# Reading an antibody interface with an acyl carrier protein

The target, an acyl carrier protein from Anaerotignum: MLTELIEMIKDTFAPEVEVTGDTAIKTDLNLDSFEIINLIGMLEDKYNIDINALDIVSLITVHDICNYIENKKLS

The starting antibody Fv: VH: EVQLVESGGGLVQPGRSLTLSCGASGFTFSDNAMHWVRQAPGKGLEWVSGISSSGRVTGYADSVKGRFIISRDNAKNSLYLHMRSLTAEDTALYYCAKTIIILLPGEMAFDYWGQGTLVTVSS VL: QSVLTQPPSVSAAPGQKVAISCSGSTSNIGRSTVSWYQQFPGTAPKLLLYDNNKRASGIPDRFSGSKSGTSATLGITGLQTGDEAVYFCSTWDRGIKQLLFGGGTKLTVL

Predicted complex (target, then binder):
Amino acid sequence: MLTELIEMIKDTFAPEVEVTGDTAIKTDLNLDSFEIINLIGMLEDKYNIDINALDIVSLITVHDICNYIENKKLS
Amino acid sequence: EVQLVESGGGLVQPGRSLTLSCGASGFTFSDNAMHWVRQAPGKGLEWVSGISSSGRVTGYADSVKGRFIISRDNAKNSLYLHMRSLTAEDTALYYCAKTIIILLPGEMAFDYWGQGTLVTVSS
Amino acid sequence: QSVLTQPPSVSAAPGQKVAISCSGSTSNIGRSTVSWYQQFPGTAPKLLLYDNNKRASGIPDRFSGSKSGTSATLGITGLQTGDEAVYFCSTWDRGIKQLLFGGGTKLTVL
């Protein structure tokens, strides 16, 4: 999962920094609100999950996204 | 002191093209996602298109996909809407709007709007 | 459905309160934050609320917002004649990847 997410982020946003599990979505990738909501939509489509608006604030790093998706799939 | 000034509206025939511009000042344009919202006379608001601060991501309403292209020039503090294949249903006042600088990820709200530029599509 | 439904109009006397509803779906209000706009005749919309319940700069605390399930509500207390306007809700729809506006609610203060 982590490798897949890193490749999706690199393909979509072409970041100038190395992307790892510790990469901060907002501050390291410099994504604005429109880019973030589009990323959320891509995650929902790819993993067939619904990401609640209240949970978006907890998705700080790529690793946080992986954990969130893993936990959603367990229910 | 934030100002958004739309221009380029006018009367055009169906099937023609038109380019709208929005000049921005009083804020760091390159930090903000920008959007076009239109309002037909006597009607409600309709989102048309959005573009991320870097221009990497764009979005369109279904009614304009394939006909309209949003773009920006951060060096000129300018937002554009390239409209082609215009129809009577595109007649509206077109606003440019900036997103609020967010404290939370994924928030979509427009804290400043221009005065709008009127597009009338009529034979 | 990819439509935000608002009542076409509401009215109340000065000093009273109103609630303006906005009904959506799980793909929009259910998963995305809601913003509210005020529009006077002949002017651009003005942001009232964002992130469901946060007031924009300069907006008095008699304007409030809430969200439950797939519905959102704008509350206005201490109504003034200067509050007569059209009010729009807005939210991102995750299903169609578009920003939606409600049809607008005309508030009359009698």
């Amino acid at each position: 999962m982590l490798t897949e997410l890193i490749e999706m982020i690199k393909d979509t946003f072409a970041p100038e920094v190395e992307v790892t599990g510790d990469t901060a979505i907002k501050t390291d990738l410099n994504l604005d609100s429109f880019e973030i909501i589009n990323l959320i939509g891509m995650l929902e489509d790819k993993y067939n999950i619904d990401i609640n608006a209240l949970d978006i604030v907890s998705l700080i790093t790529v690793h946080d996204i992986c954990n969130y998706i893993e936990n959603k799939k367990l229910s | 002191e934030v100002q958004l000034v739309e221009s380029g509206g006018g009367l055009v025939q169906p099937g023609r093209s038109l380019t709208l511009s929005c000049g921005a000042s009083g804020f760091t344009f390159s930090d903000n996602a920008m959007h076009w919202v239109r309002q037909a006379p006597g009607k409600g608001l309709e989102w048309v298109s959005g573009i991320s601060s870097s221009g990497r991501v764009t979005g369109y309403a279904d009614s304009v996909k394939g006909r309209f292209i949003i773009s920006r020039d951060n060096a000129k503090n300018s937002l554009y809407l390239h409209m082609r294949s215009l129809t009577a249903e595109d007649t509206a006042l077109y606003y440019c709007a900036k997103t609020i600088i967010i404290l939370l990820p994924g928030e979509m709200a427009f804290d400043y709007w221009g005065q709008g530029t009127l597009v009338t599509v009529s034979s | 459905q990819s439509v935000l439904t608002q009542p076409p109009s509401v009215s109340a006397a000065p000093g009273q309160k109103v609630a303006i509803s906005c009904s959506g779906s799980t793909s929009n209000i259910g998963r995305s934050t809601v913003s509210w706009y005020q529009q006077f005749p002949g002017t651009a919309p003005k942001l009232l609320l964002y992130d469901n319940n946060k007031r924009a700069s300069g907006i008095p605390d008699r304007f409030s917002g809430s969200k439950s399930g797939t519905s959102a509500t704008l509350g206005i207390t201490g109504l003034q004649t200067g509050d007569e306007a059209v009010y729009f809700c807005s939210t991102w729809d995750r299903g169609i990847k578009q920003l939606l506006f409600g049809g607008g609610t005309k508030l009359t203060v009698l």

H: and L: mark the antibody's heavy and light chains; unprefixed residues belong to the target. Numbering is sequential along each chain.

The site is largely helical. Hydrophobic Phe34, Ile36 and Ile37 are flanked by acidic patches: Asp32 and Glu35 face the heavy chain, while Glu44, Asp45 and Asp50 face the light chain. All structures and binding outcomes here are computed, not measured. Each trial mutates the working design, the best so far.

## CDR-L1 and the acidic edge

Q: L:Gly30 has no steady contact, while L:Arg31 forms salt bridges with Glu44 and Asp50. What follows from L:glycine 30 to serine with L:arginine 31 to lysine?

A: Predicted binding is unchanged, and neither mutation is kept. Lysine retains both bridges, suggesting that either positive side chain serves.

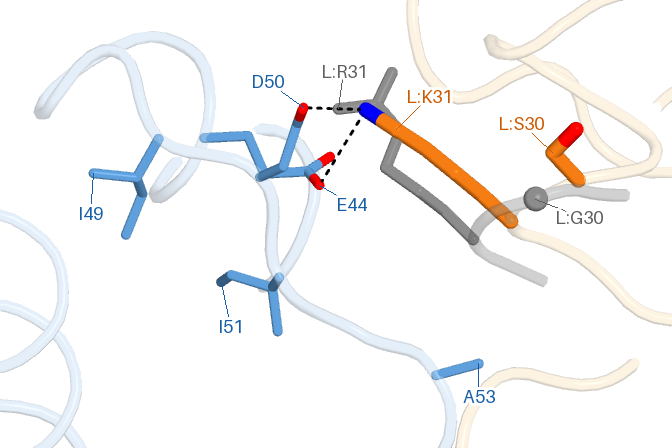
L:Gly30 to serine and L:Arg31 to lysine near Glu44 and Asp50, with old side chains gray, new ones orange and target residues blue. Dashes in these pictures mark polar contacts in a single prediction; the discussion ignores those that don't recur across predictions.

## The CDR3 loops

Q: H:Leu104 rests against Val57, and H:Gly106 grazes Ser33, Ile36 and Ile37. What about H:leucine 104 to asparagine with H:glycine 106 to serine?

A: Predicted binding is improved, and both enter the working design. H:Asn104 meets Leu54, H:Ser106 makes little contact, and H:Pro105 trades Ile56 for Ala53. The loop may settle more favorably, but neither mutation can be credited alone.

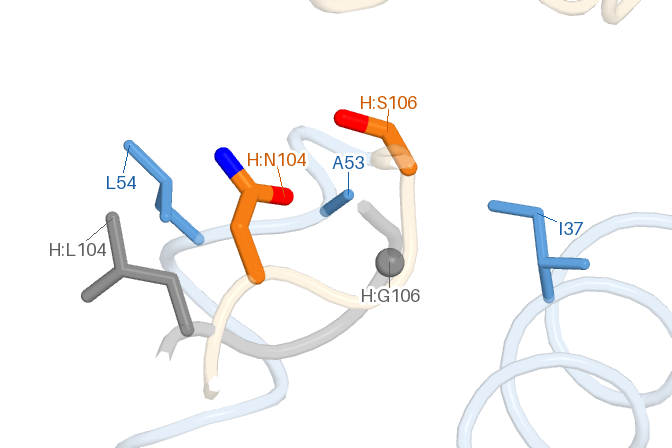
H:Leu104 to asparagine and H:Gly106 to serine, with Ile37, Ala53 and Leu54.

Q: H:Pro105 now touches Ile36, Ala53 and Val57. How does H:proline 105 to valine fare?

A: The variant is predicted to bind more weakly, so proline stays. Valine keeps Ile36 and reaches Lys26 but loses the other two. Its branched shape may suit this loop poorly.

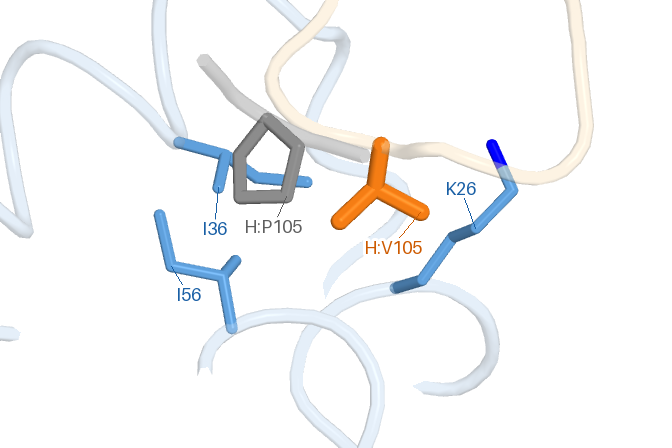
H:Pro105 to valine, with Lys26, Ile36 and Ile56.

Q: L:Arg94 touches Ile37, pairs with Glu44 and hydrogen-bonds to the Ile51 backbone; L:Gln98 has no steady partner. What comes of L:arginine 94 to leucine with L:glutamine 98 to glutamate?

A: The score is about level, and neither is adopted. Leucine lies against Ile37, Ile40 and Glu44, perhaps replacing polar bonds with nonpolar contact. L:Glu98 finds no partner.

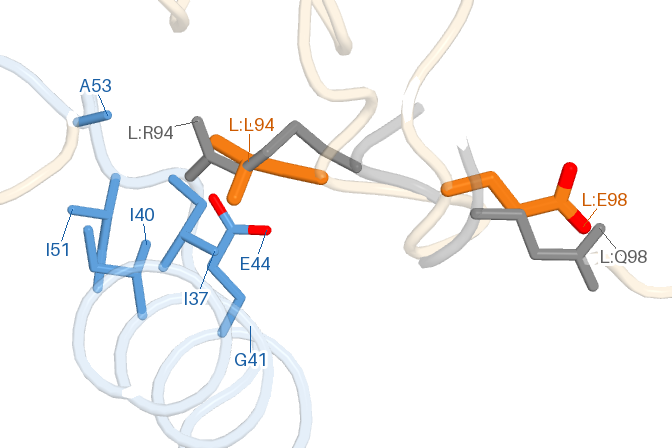
L:Arg94 to leucine and L:Gln98 to glutamate, with Ile37, Ile40 and Glu44.

Q: H:Asn104 contacts Leu54, and H:Ser106 skims Ile37 and Ala53. What do H:asparagine 104 to arginine and H:serine 106 to alanine do?

A: Predicted binding is unchanged, as is the working design. Arginine reaches Val57, while alanine touches Ile37 and bonds through its backbone to Ser33. Losses elsewhere may offset these gains.

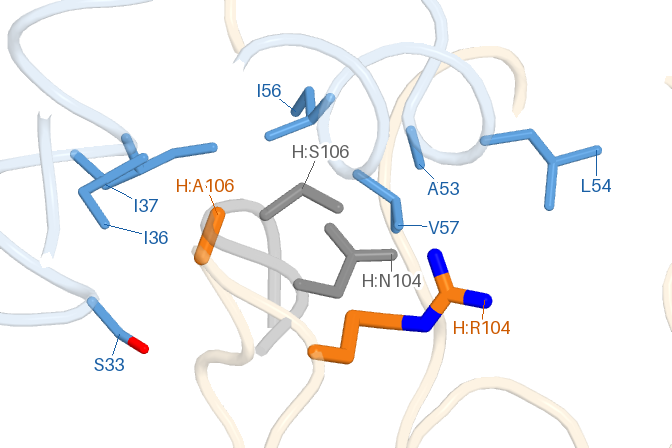
H:Asn104 to arginine and H:Ser106 to alanine, with Ser33, Ile37 and Val57.

## Around Phe34 and Glu35

Q: H:Ile51 only brushes Phe34. What is the effect of H:isoleucine 51 to tyrosine?

A: This design is predicted to bind more tightly, and tyrosine is carried forward. It too hardly contacts Phe34, but H:Ile102 and H:Glu107 gain backbone hydrogen bonds to Lys26 and Ser33, respectively, and H:Ser106 meets Ile56. The benefit seems indirect, possibly through loop positioning.

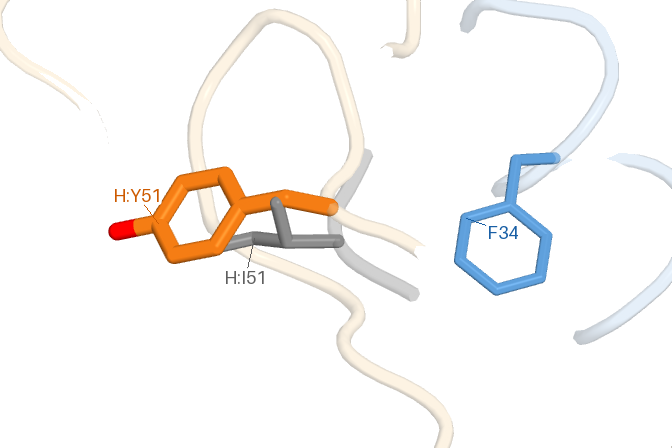
H:Ile51 to tyrosine beside Phe34.

Q: H:Met108 lies against Phe34, and L:Thr33 grazes Ala53. What happens with H:methionine 108 to glutamine and L:threonine 33 to phenylalanine?

A: Predicted binding holds steady, and neither is retained. Glutamine keeps Phe34 and bonds to the Ser33 backbone, while phenylalanine covers Ala53 and Leu54. Added contacts need not bring a gain.

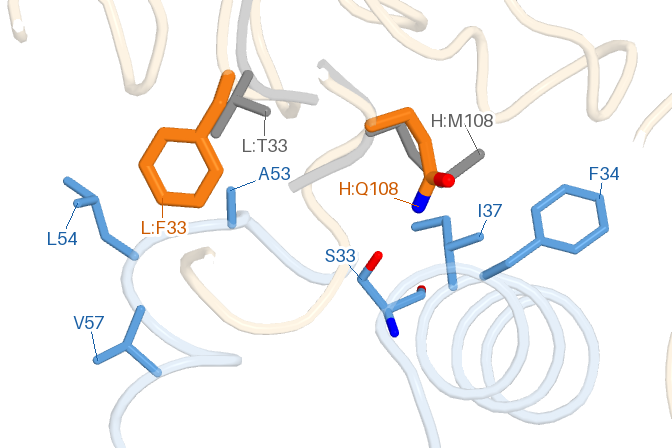
H:Met108 to glutamine and L:Thr33 to phenylalanine, with Ser33, Phe34, Ala53 and Leu54.

Q: And H:methionine 108 to glutamine alone, at that same Phe34 contact?

A: Again predicted binding is unchanged, so methionine remains. Glutamine bonds to Ser33 and touches Phe34 and Ile37; the hydrogen bond may merely repay the cost of burying an amide.

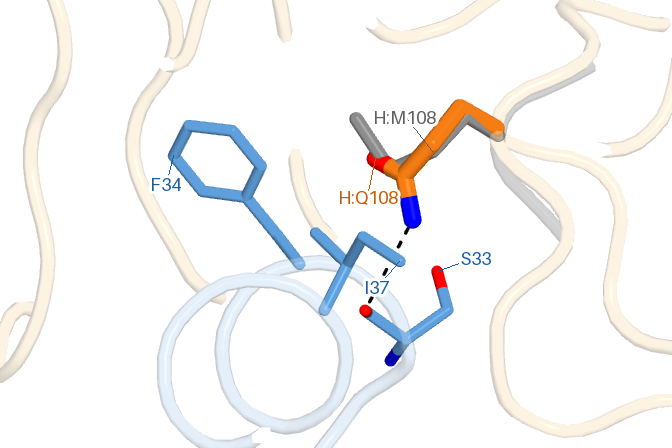
H:Met108 to glutamine, with Ser33, Phe34 and Ile37.

Q: H:Gly59 scarcely reaches Phe34. Where does H:glycine 59 to phenylalanine lead?

A: Predicted binding is greatly reduced, and glycine stays. The ring contacts Phe34 and Asn38, but its bulk may disturb the fit around them.

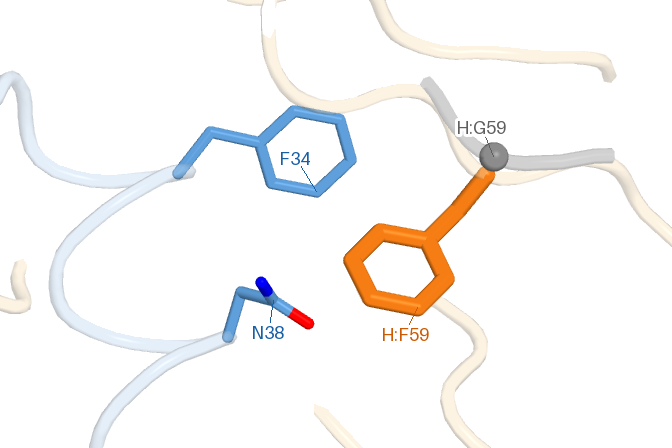
H:Gly59 to phenylalanine, with Phe34 and Asn38.

Q: H:Ser52 touches Phe34 and hydrogen-bonds to Glu35. What does H:serine 52 to threonine do?

A: It is far inferior by the score and is dropped. Threonine touches both residues but loses the hydrogen bond, and H:Arg56 loses its salt bridge to Glu35. The extra methyl group probably upsets this polar network.

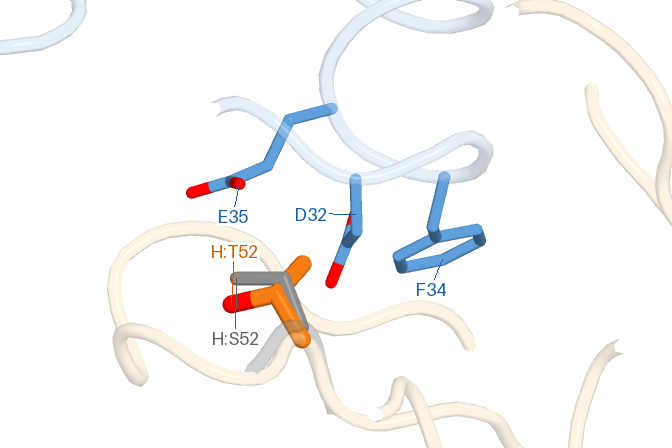
H:Ser52 to threonine, with Asp32, Phe34 and Glu35.

Q: H:Thr99 lightly contacts Ser33, as L:Thr33 does Ala53. How about H:threonine 99 to valine with L:threonine 33 to phenylalanine?

A: With predicted binding unchanged, the working design stands. Valine remains peripheral, and phenylalanine again covers Ala53 and Leu54, a patch that seems to offer little.

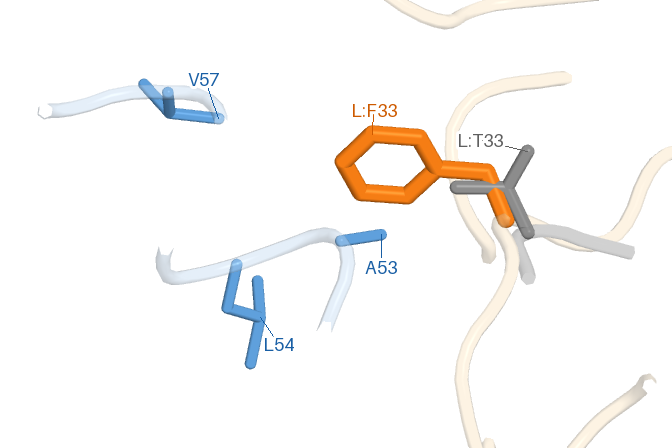
L:Thr33 to phenylalanine, with Ala53, Leu54 and Val57.

Q: H:Ala33 skims Asp32 and Phe34, and H:Tyr51 brushes Phe34. What results from H:alanine 33 to glutamate with H:tyrosine 51 to asparagine?

A: Much weaker binding is predicted, and both are discarded. Glutamate bonds to the Phe34 backbone but brings negative charge close to Asp32; asparagine stays marginal. Repulsion, the missing tyrosine or both could be responsible.

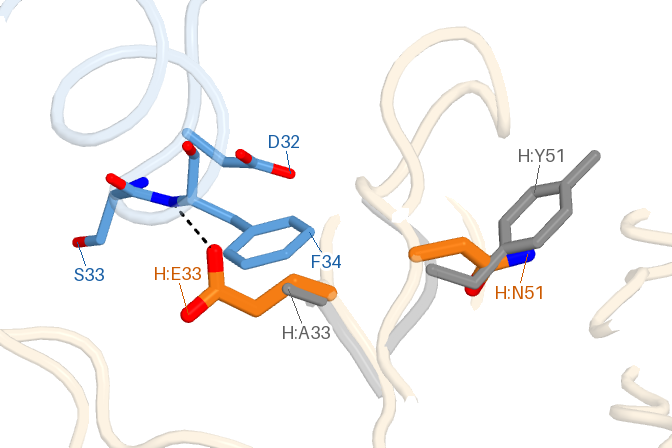
H:Ala33 to glutamate and H:Tyr51 to asparagine, with Asp32 and Phe34.

Q: H:Ala33 and H:Gly59 both sit at the fringe of Phe34. What of H:alanine 33 to proline with H:glycine 59 to serine?

A: Predicted binding is sharply reduced, so neither is kept. Proline presses on Asp32 and Phe34, H:Ser53 loses its packing against Asp32, and H:Ser59 makes little contact. Crowding is plausible, though either mutation could be the cause.

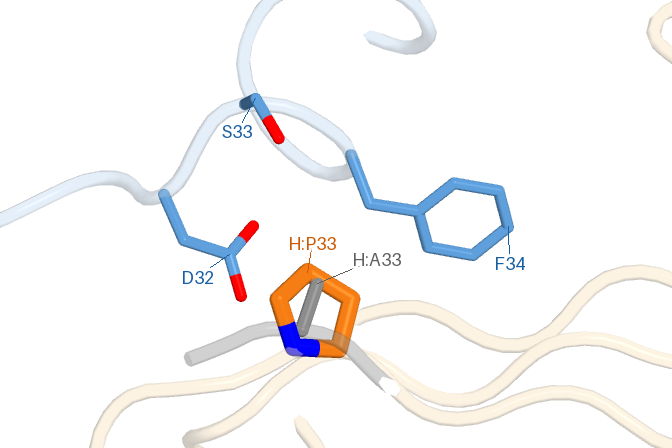
H:Ala33 to proline, with Asp32, Ser33 and Phe34.

## The CDR-H3 tip and flanking salt bridges

Q: H:Ser106 touches Ile56, while L:Arg94 engages Ile37, Glu44 and Ile51. How do H:serine 106 to phenylalanine and L:arginine 94 to glutamine fare?

A: The pair is far inferior by the score and is set aside. Phenylalanine contacts Ile37, Ile40, Ala53 and Ile56, while glutamine loses arginine's polar bonds. Unlike the earlier leucine, it offers little packing in return; the new ring may also be too bulky.

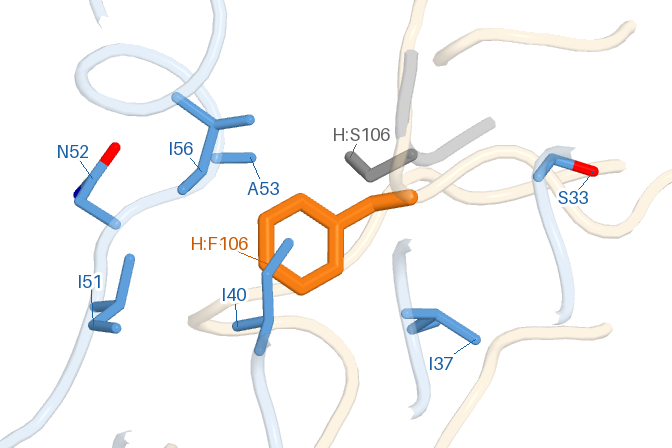
H:Ser106 to phenylalanine, with Ile37, Ile40, Ala53 and Ile56.

Q: H:Arg56 touches Phe13, bonds to the Asn30 backbone and pairs with Glu35; H:Pro105 contacts Ile36, Ile56 and Val57. What follows from H:arginine 56 to lysine with H:proline 105 to tyrosine?

A: Predicted binding is about the same, and neither is adopted. Lysine keeps only Phe13, and tyrosine meets Lys26 and Ile36, as valine does. The contacts do not explain why this pair is tolerated when valine is not.

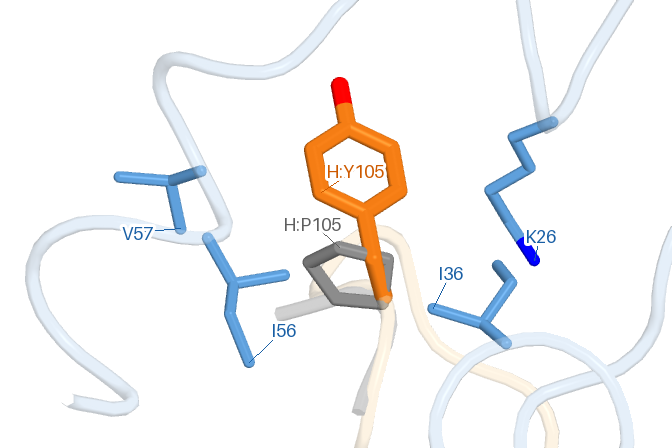
H:Pro105 to tyrosine, with Lys26, Ile36, Ile56 and Val57.

## The whole interface

The best design combines H:isoleucine 51 to tyrosine, H:leucine 104 to asparagine and H:glycine 106 to serine. Its predicted binding is greatly improved over the start, and its interface is modelled with confidence.

Its sequence: VH: EVQLVESGGGLVQPGRSLTLSCGASGFTFSDNAMHWVRQAPGKGLEWVSGYSSSGRVTGYADSVKGRFIISRDNAKNSLYLHMRSLTAEDTALYYCAKTIIILNPSEMAFDYWGQGTLVTVSS VL: QSVLTQPPSVSAAPGQKVAISCSGSTSNIGRSTVSWYQQFPGTAPKLLLYDNNKRASGIPDRFSGSKSGTSATLGITGLQTGDEAVYFCSTWDRGIKQLLFGGGTKLTVL

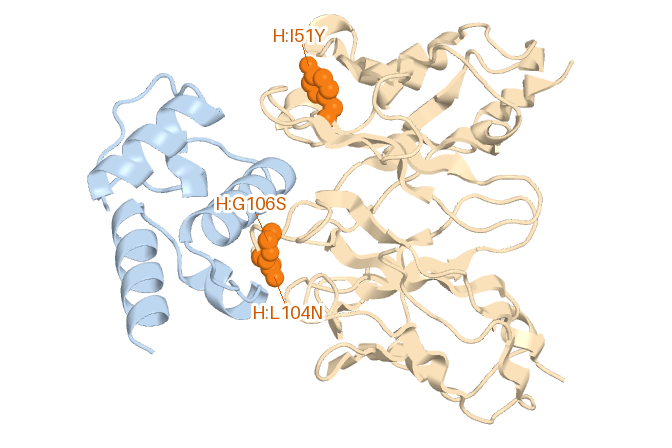
The final complex, target pale blue and antibody pale orange, with mutated side chains as orange spheres.

The predictions favor surrounding Phe34 with H:His35, H:Val57, H:Met108 and L:Trp92, while serines at H:52 to H:54 hydrogen-bond to Asp32 and Glu35. They favor tyrosine at H:51, and the pair H:Asn104 and H:Ser106 around H:Pro105, facing Ile36, Ile56 and Val57. Positive side chains at L:31, L:94 and L:97 complement the acidic edge, although leucine appears tolerable at L:94.

They disfavor threonine at H:52, phenylalanine at H:59 and valine at H:105. Less certainly, because the evidence comes from paired mutations, they suggest keeping H:33 and H:106 small and avoiding negative charge beside Asp32.